Edits to a nanobody modelled against a DUF1330 domain-containing protein

The target was a DUF1330 domain-containing protein from an unclassified Sphingobium.

Target sequence: MTIYIVSAMDKHDERLYAEYEADAHATFAGHDDIEILAISDHVRAIEGEPPGQRMVLIRAADEAAFDRWYHSPAYQAAKAKRLAASHARFTVMLD

Starting nanobody (VHH), numbered sequentially rather than by an antibody scheme: QVQLQESGGGLVQPGGSLRLSCAASGTIKLQSSWGWYRQAPGKERELVASIVLAVNTEYAESVEGRFTISRDNVKNTLYLQMNSLKPEDTAMYYCRDDSSDSWGQGTQVTVSS

The predicted pose of the binder on its target:
């Protein structure tokens, strides 16, 4: 069952975040059942308040597909840079 | 299998501009690095510019400030706007999608008076 993951965050170290991105894009190799559908640093509220400066929308074939990628050693190593470079507002699964 | 086709090369005088295009046969995922490489005679192929995650761009030091990479997801096309061209920019320019390890056949850029 297809699921979606939505993240919102504020970056406070743009250089370190870019290093995370360089590491992170490579971690999708071998995970063809995960896809980034949208990513933006220019979040505009239509109603309410923007939940963060940056948002990411991910589609996964199912929760197991997301878990395999998210908990992979390569992504976990990259994630350390993201956590050091940004303040997470949320990361949620829509199932 | 994604196929890439470059266009827009040509002969231009120093100080001139060219816009290269790379048409993809299908969607290039945002998580893939999609970029331009060049190879001058007798030299190794080198990265010119790449884009990943929609907004993360990288430029070779020799072209920064003069070249701009962009992508159009509706047309499945990658662009390289090259301004203030110099003779040292003369090379065959190639488009590459790293997730599929796909290369185009190249387009020649020649900067000469």

All structures and binding outcomes described here were computed, not measured.

Variant 1. Tyrosines in place of both Leu53 and Asn56, in the binder's CDR2, sharply decreased predicted affinity relative to the starting design. Leu53 had rested against target Glu21 and Ile39, while Asn56 had touched and hydrogen-bonded to the same glutamate. The variant could not be placed reliably on the target. Two large, hydroxyl-bearing rings may have been hard to accommodate, and the starting design remained the running best.

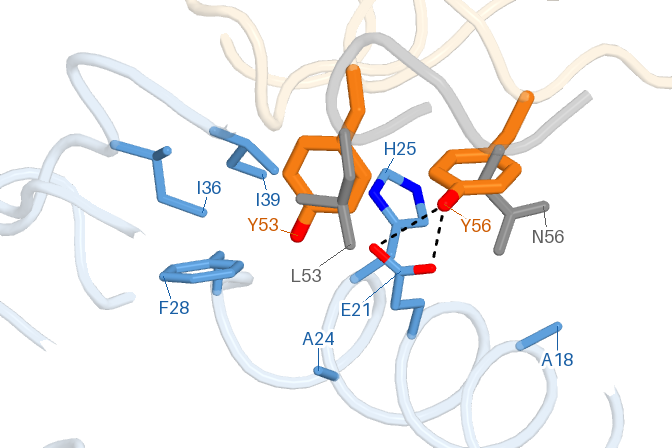
Tyrosines in place of Leu53 and Asn56, with old side chains in gray, new ones in orange and target residues, including Glu21, His25 and Ile39, in blue. These views use one predicted model apiece and draw its polar contacts as dashes; some don't hold up in repeat predictions, and the text doesn't count them.

Variant 2. With valine in place of Leu53 and leucine in place of Ala54, the binder ranked far lower than the running best. Leu53 had reached target Glu21 and Ile39, whereas Ala54 had only grazed Ile39. No dependable binding arrangement emerged. The shorter, beta-branched valine may have given up packing that the neighbouring leucine could not replace.

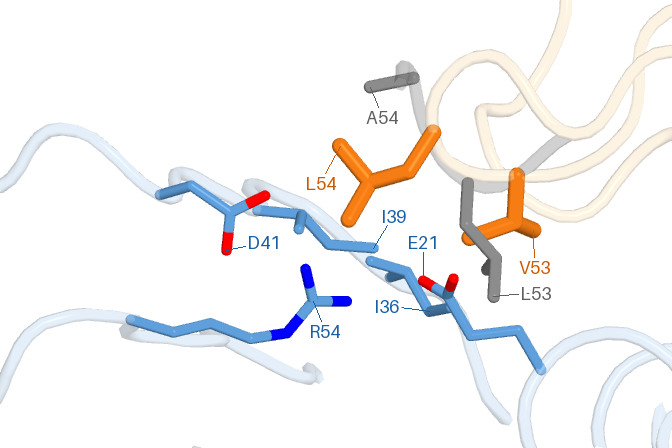
Valine in place of Leu53 and leucine in place of Ala54, near target Glu21, Ile39 and Arg54.

Variant 3. Leucines in place of Gln31 in CDR1 and Val52 in CDR2 were predicted to be very harmful. Gln31 had hydrogen-bonded to the backbone of target Ile34 and Ile36, lain against Phe28 and bonded through its own backbone to His25, which binder Val52 also touched. The new contacts were uncertain, but a leucine side chain cannot form the hydrogen bonds of an amide, a plausible contributor to the loss.

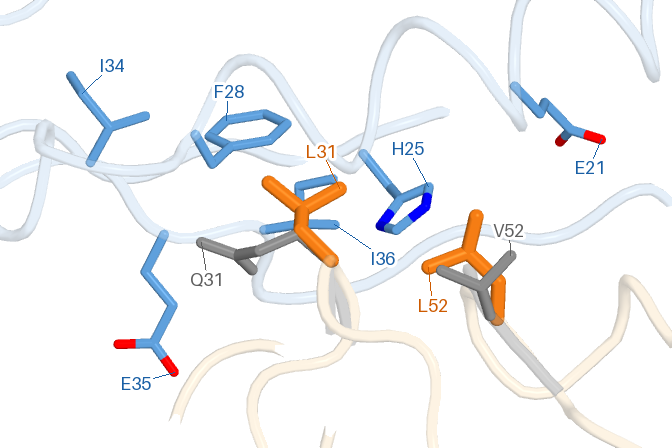
Leucines in place of Gln31 and Val52, overlaid on the earlier design's pose beside target His25, Phe28, Ile34 and Ile36.

Variant 4. Histidine in place of Leu53 caused a large decrease in predicted affinity. The leucine's contacts with target Glu21 and Ile39 gave way to a poorly defined complex. As the only edit, it suggested that a polar imidazole ring was a poor partner for the hydrophobic surface around Ile39.

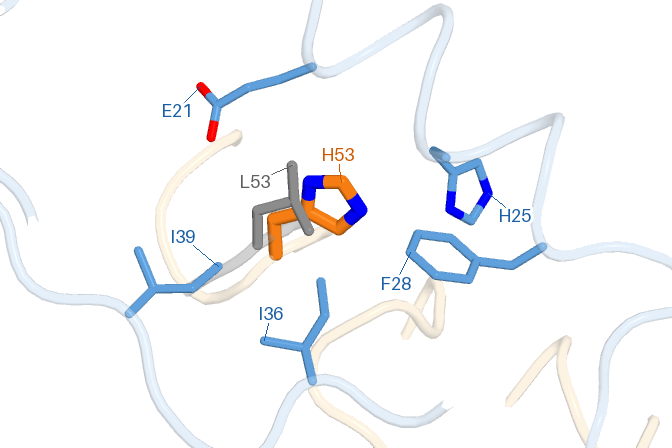
Histidine in place of Leu53, with target Glu21, His25, Phe28, Ile36 and Ile39.

Variant 5. Aspartate in place of Val55, in CDR2, ranked higher and became the running best. The valine had only brushed target Arg54. The aspartate lay near target Glu21 and Asp41, whose negative charges would ordinarily repel it, so the modelled contacts did not explain the gain.

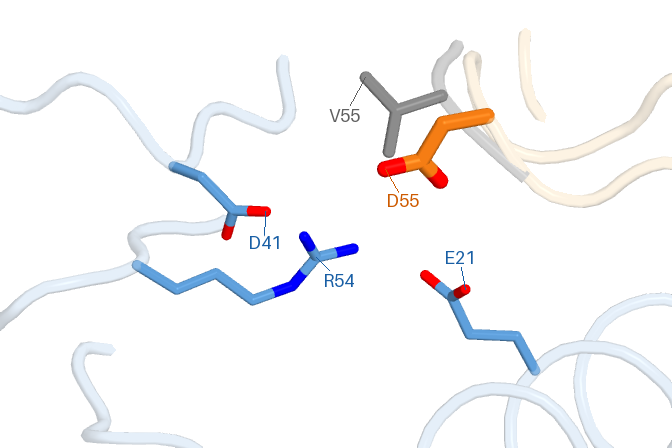
Aspartate in place of Val55, with target Glu21, Asp41 and Arg54.

Variant 6. Threonine in place of Ser33 in CDR1, together with glycine in place of Asp55, ranked far below the running best. Ser33 had made marginal contact with target His25, and Asp55 had sat near target Glu21 and Asp41. The variant's position on the target was unresolved. Glycine removed a charge and may have loosened CDR2, although the threonine could also have contributed.

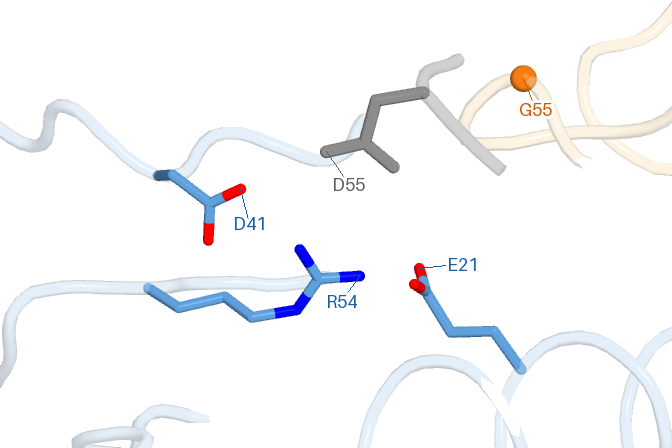
Glycine in place of Asp55, near target Glu21, Asp41 and Arg54.

Variant 7. When arginine was put in place of Leu30 and aspartate in place of Ser33, both in CDR1, predicted affinity decreased steeply. Leu30 had covered Ile36 and Ala38 on a target strand, and Ser33 had lain just within reach of target His25. No reliable interface was obtained. Bringing charge to that nonpolar strand surface may have been costly, since charged groups resist losing their surrounding water.

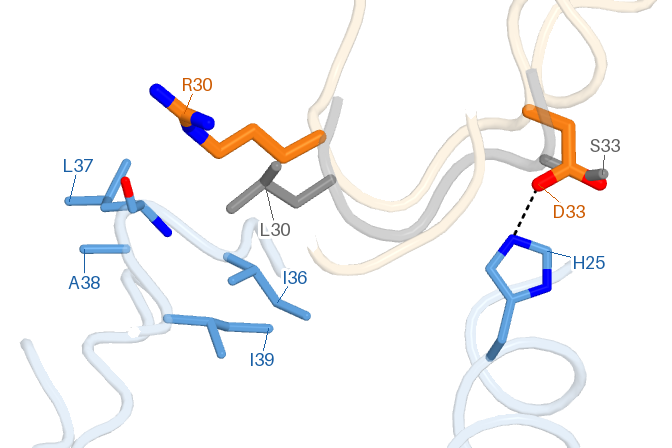
Arginine in place of Leu30 and aspartate in place of Ser33, with target His25, Ile36 and Ala38.

Variant 8. The pairing of valine in place of Leu30 with glutamate in place of Val52 was predicted to be strongly harmful. The original residues had met target Ile36 and Ala38, and target His25, respectively; their replacements could not be located with confidence. Valine kept the hydrophobic character but had less reach, while glutamate introduced charge at a packing contact. Either might have accounted for the result.

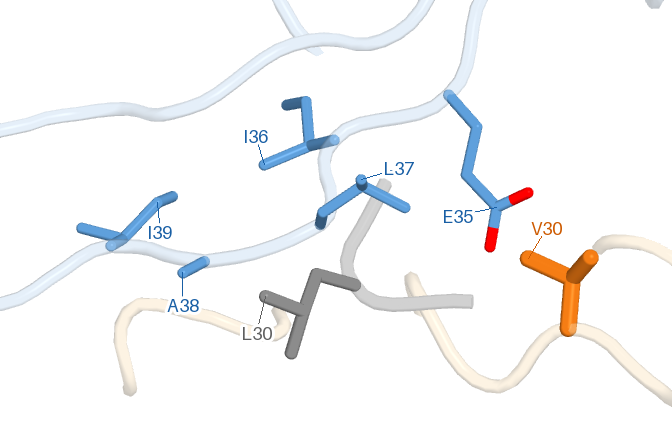
Valine in place of Leu30, superimposed on the earlier design's pose alongside target Ile36, Leu37 and Ala38.

Variant 9. A single edit, arginine in place of Gln31, ranked far lower. The glutamine had engaged target His25, Phe28, Ile34 and Ile36, and no trustworthy complex was predicted without it. Arginine can donate hydrogen bonds, but it is longer, charged and lacks the amide's acceptor oxygen, so it probably could not reproduce the fit to the target backbone.

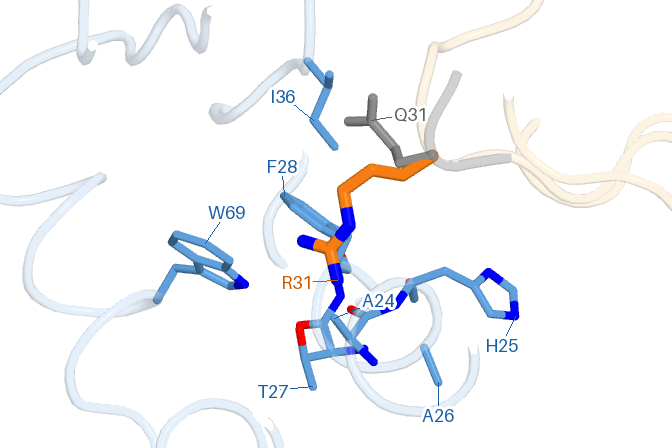
Arginine in place of Gln31, laid onto the earlier design's pose near target His25, Phe28 and Ile36.

Variant 10. Aspartates in place of Leu30 and Asn56 greatly decreased predicted affinity. In the running best, Leu30 lay against target Ile36 and Ala38, and Asn56 hydrogen-bonded to target Glu21 and the backbone of Ala18. The variant had no well-defined binding mode. One carboxylate replaced a hydrophobic contact and the other replaced a hydrogen-bond donor beside an acid, so both were plausible liabilities.

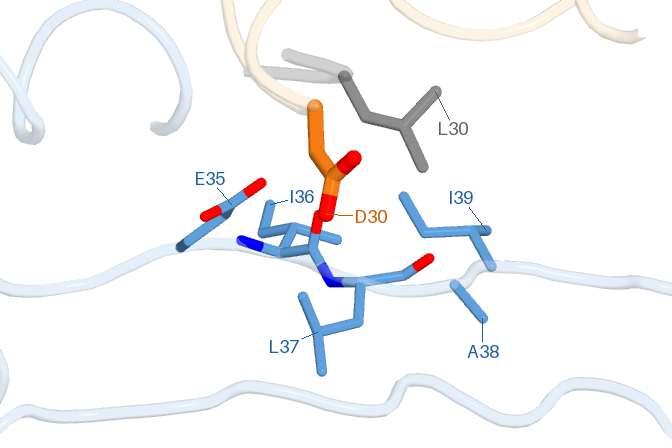
Aspartate in place of Leu30, overlaid on the earlier design's pose with target Ile36, Ala38 and Ile39.

Variant 11. With phenylalanine in place of Leu53 and leucine in place of Asn56, predicted affinity increased, and both edits were carried forward. Phe53 retained the contacts with target Glu21, His25 and Ile39 and added Ala24, Phe28 and Ile36. Leu56 exchanged the asparagine's hydrogen bonds for packing against Glu21 and Ala22 on the target helix. Elsewhere, binder Asp55 gained a salt bridge to target Arg54, and binder Asp98 a hydrogen bond to target His25. Broader nonpolar coverage may have helped, and the contrast with the tyrosines of variant 1 suggested that size alone was not enough.

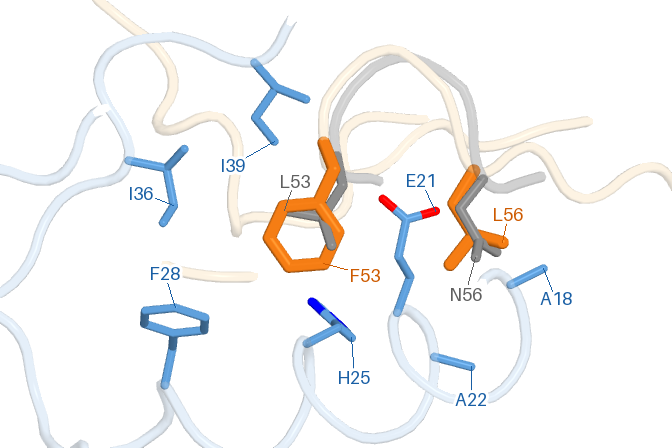
Phenylalanine in place of Leu53 and leucine in place of Asn56, with target Glu21, Ala22, His25, Phe28 and Ile39.

Variant 12. Tyrosine in place of Asp55 ranked lower than the new running best. It hydrogen-bonded to target Glu21 and Arg54 and leaned against Glu21, but the salt bridge was gone. Binder Phe53 also lost touch with target Ala24 and Phe28, and binder Asp98 lost its bond to target His25. Neutral hydrogen bonds apparently did not compensate for these losses.

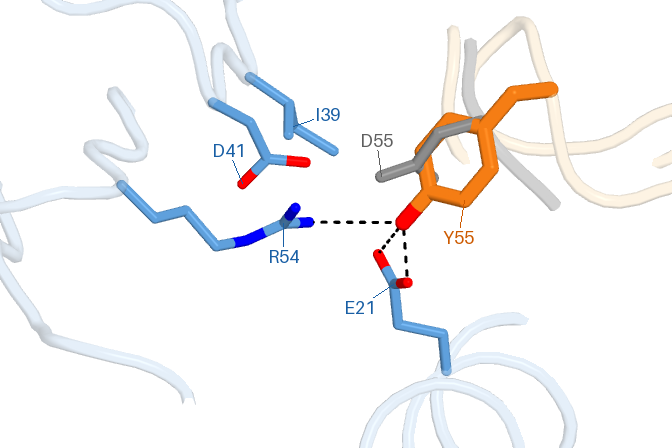
Tyrosine in place of Asp55, beside target Glu21, Asp41 and Arg54.

Variant 13. Glutamine in place of Phe53, combined with arginine in place of Leu56, was predicted to be highly harmful. Phe53 had spanned the target's helix and strand, and Leu56 had rested on target Glu21 and Ala22. The variant could not be positioned with any certainty. Although arginine could in principle pair with Glu21, the result was consistent with a need for nonpolar packing at one or both positions.

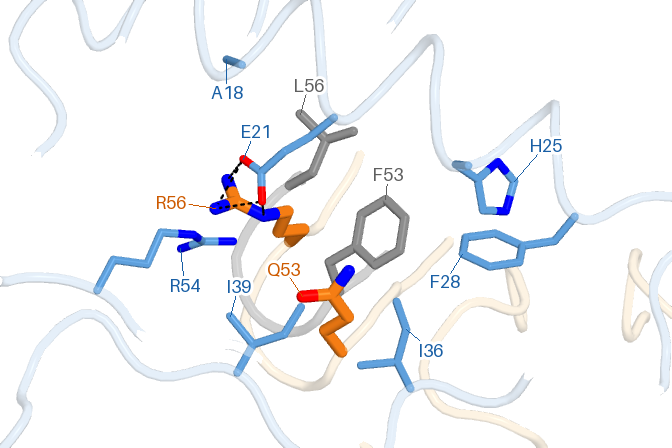
Glutamine in place of Phe53 and arginine in place of Leu56, near target Ala18, Glu21, His25 and Ile39.

Variant 14. A binder carrying isoleucine in place of Phe53 and tyrosine in place of Asp55 ranked far lower. The edits removed both the ring that reached target Phe28 and the charge that paired with target Arg54, and no credible complex resulted. Because the tyrosine alone had cost less in variant 12, the smaller, branched isoleucine probably added to the damage.

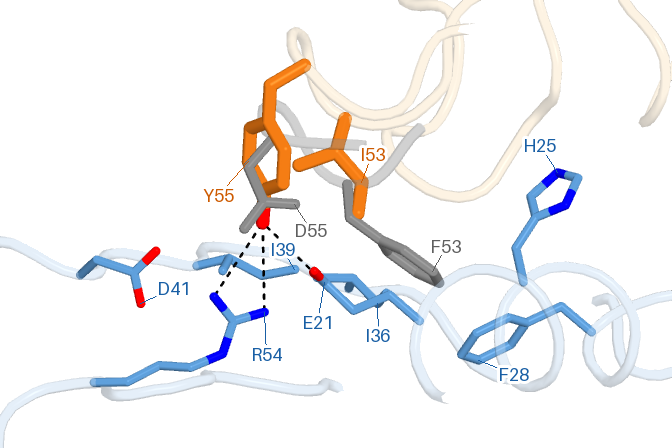
Isoleucine in place of Phe53 and tyrosine in place of Asp55, with target His25, Phe28, Ile39 and Arg54.

Variant 15. Valines in place of Ser33 and Ala54 were predicted to be helpful, and this variant became the running best. Binder Val54 settled against target Ile39, where the alanine had lacked a steady contact, while Val33, like the serine, only skimmed target His25. Binder Gln31 gained contact with target Glu35, but Phe53 lost target Ala24 and Ile36, and Asp98 lost its bond to target His25. The added packing at Ile39 was a plausible cause of the gain, though neither valine was tested alone.

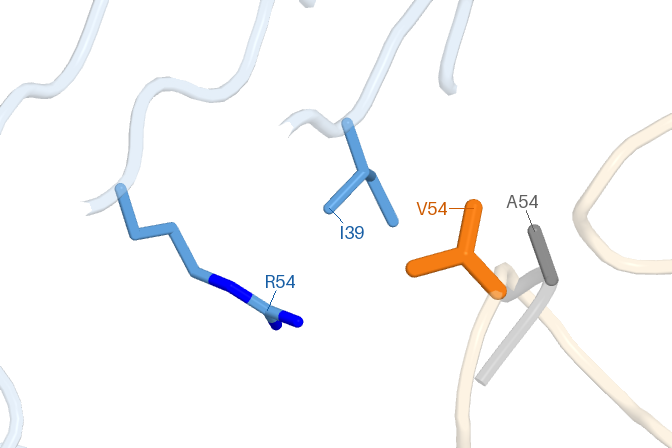
Valine in place of binder Ala54, with target Ile39 and Arg54.

Variant 16. Valine in place of Asp55, a return to the starting residue, decreased predicted affinity by a large margin. In the running best, Asp55 formed salt bridges with both Lys11 and Arg54 of the target; the valine found no lasting partner. Binder Gln31 lost its bond to target His25 and its contact with Glu35, and binder Val54 left target Ile39, although Phe53 regained target Ala24 and Ile36. Attraction to the two basic residues thus appeared to outweigh repulsion from the nearby acids.

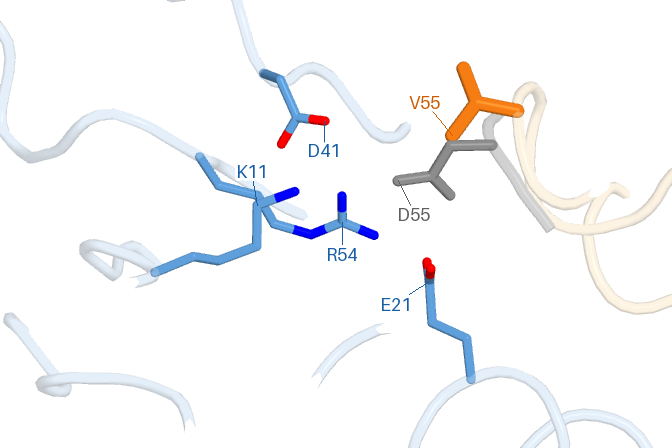
Valine in place of Asp55, among target Lys11, Glu21, Asp41 and Arg54.

Variant 17. Restoring leucine in place of Phe53 ranked far below the running best. The leucine still met target Glu21 and Ile39 but did not reach His25 or Phe28. This edit isolated the value of phenylalanine in this background, which likely came from its ring packing against those two aromatic side chains.

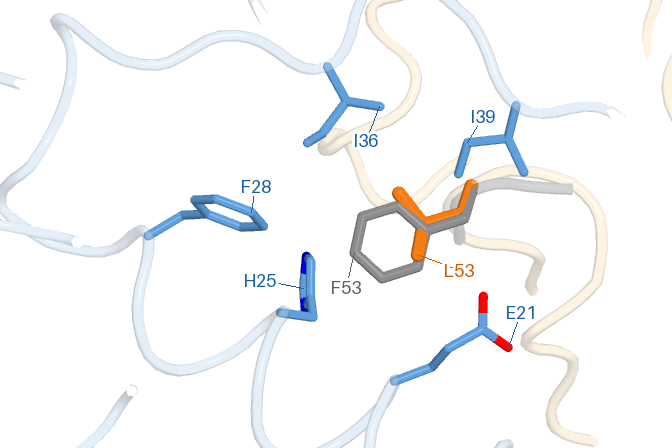
Leucine in place of Phe53, with target Glu21, His25, Phe28 and Ile39.

Variant 18. Lysine in place of Ser99, in CDR3, increased predicted affinity and was retained. The edit added length and a positive charge, but neither residue made a persistent contact with the target, so the contacts offered no explanation.

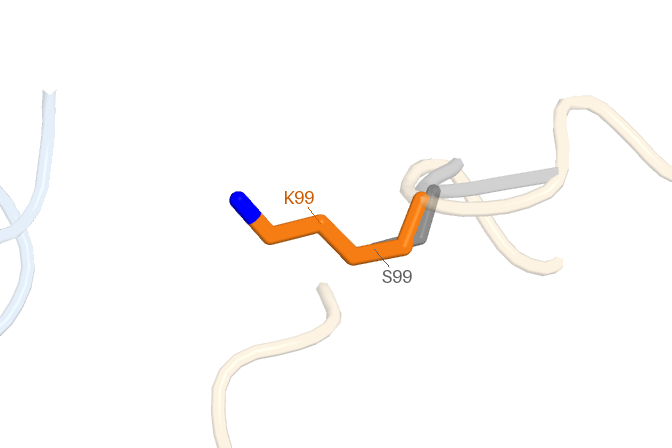
Lysine in place of Ser99, with no target residue close enough to be drawn.

Variant 18 was the best design overall, ranking far higher than the start and having a confidently predicted interface. It carried valine in place of Ser33, phenylalanine in place of Leu53, valine in place of Ala54, aspartate in place of Val55, leucine in place of Asn56 and lysine in place of Ser99.

Final sequence: QVQLQESGGGLVQPGGSLRLSCAASGTIKLQSVWGWYRQAPGKERELVASIVFVDLTEYAESVEGRFTISRDNVKNTLYLQMNSLKPEDTAMYYCRDDKSDSWGQGTQVTVSS

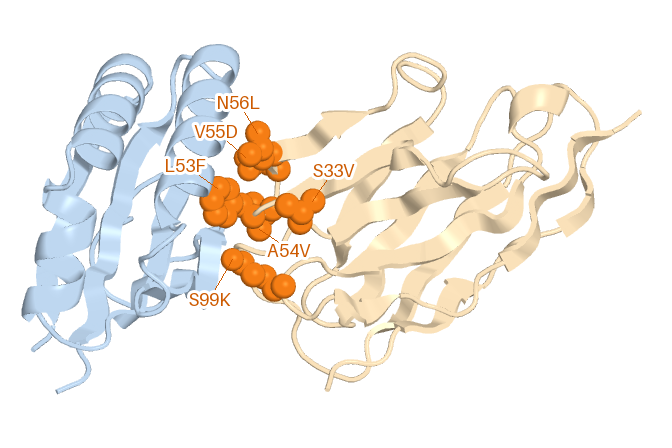
The whole final complex, with the target in pale blue, the binder in pale orange and side chains that differ from the start as orange spheres.

The predictions favored an interface carried by CDR1 and CDR2. In CDR1, they favored keeping the amide of Gln31 against the backbone of target Ile34 and Ile36, and the nonpolar Leu30 over target Ile36, Ala38 and Ile39. Binder Lys29 touched target Glu35 but was never varied. In CDR2, single edits supported a nonpolar aromatic ring at position 53, reaching target His25 and Phe28, and an acid at position 55, pairing with target Lys11 and Arg54. Aliphatic residues completed the surface: Val52 on target His25, Val54 on target Ile39 and Leu56 on target Glu21 and Ala22. These three, like Leu30 and Val33, were assessed only in paired edits, and Lys99 was favored for no evident structural reason.

The predictions disfavored arginine at binder position 31, histidine or leucine at 53, and giving up the negative charge at 55. With less certainty, because other edits accompanied them, they also argued against shortening Leu30, putting leucine at 31, using valine, isoleucine, glutamine or tyrosine at 53, and placing charged side chains at 30, 33, 52 or 56.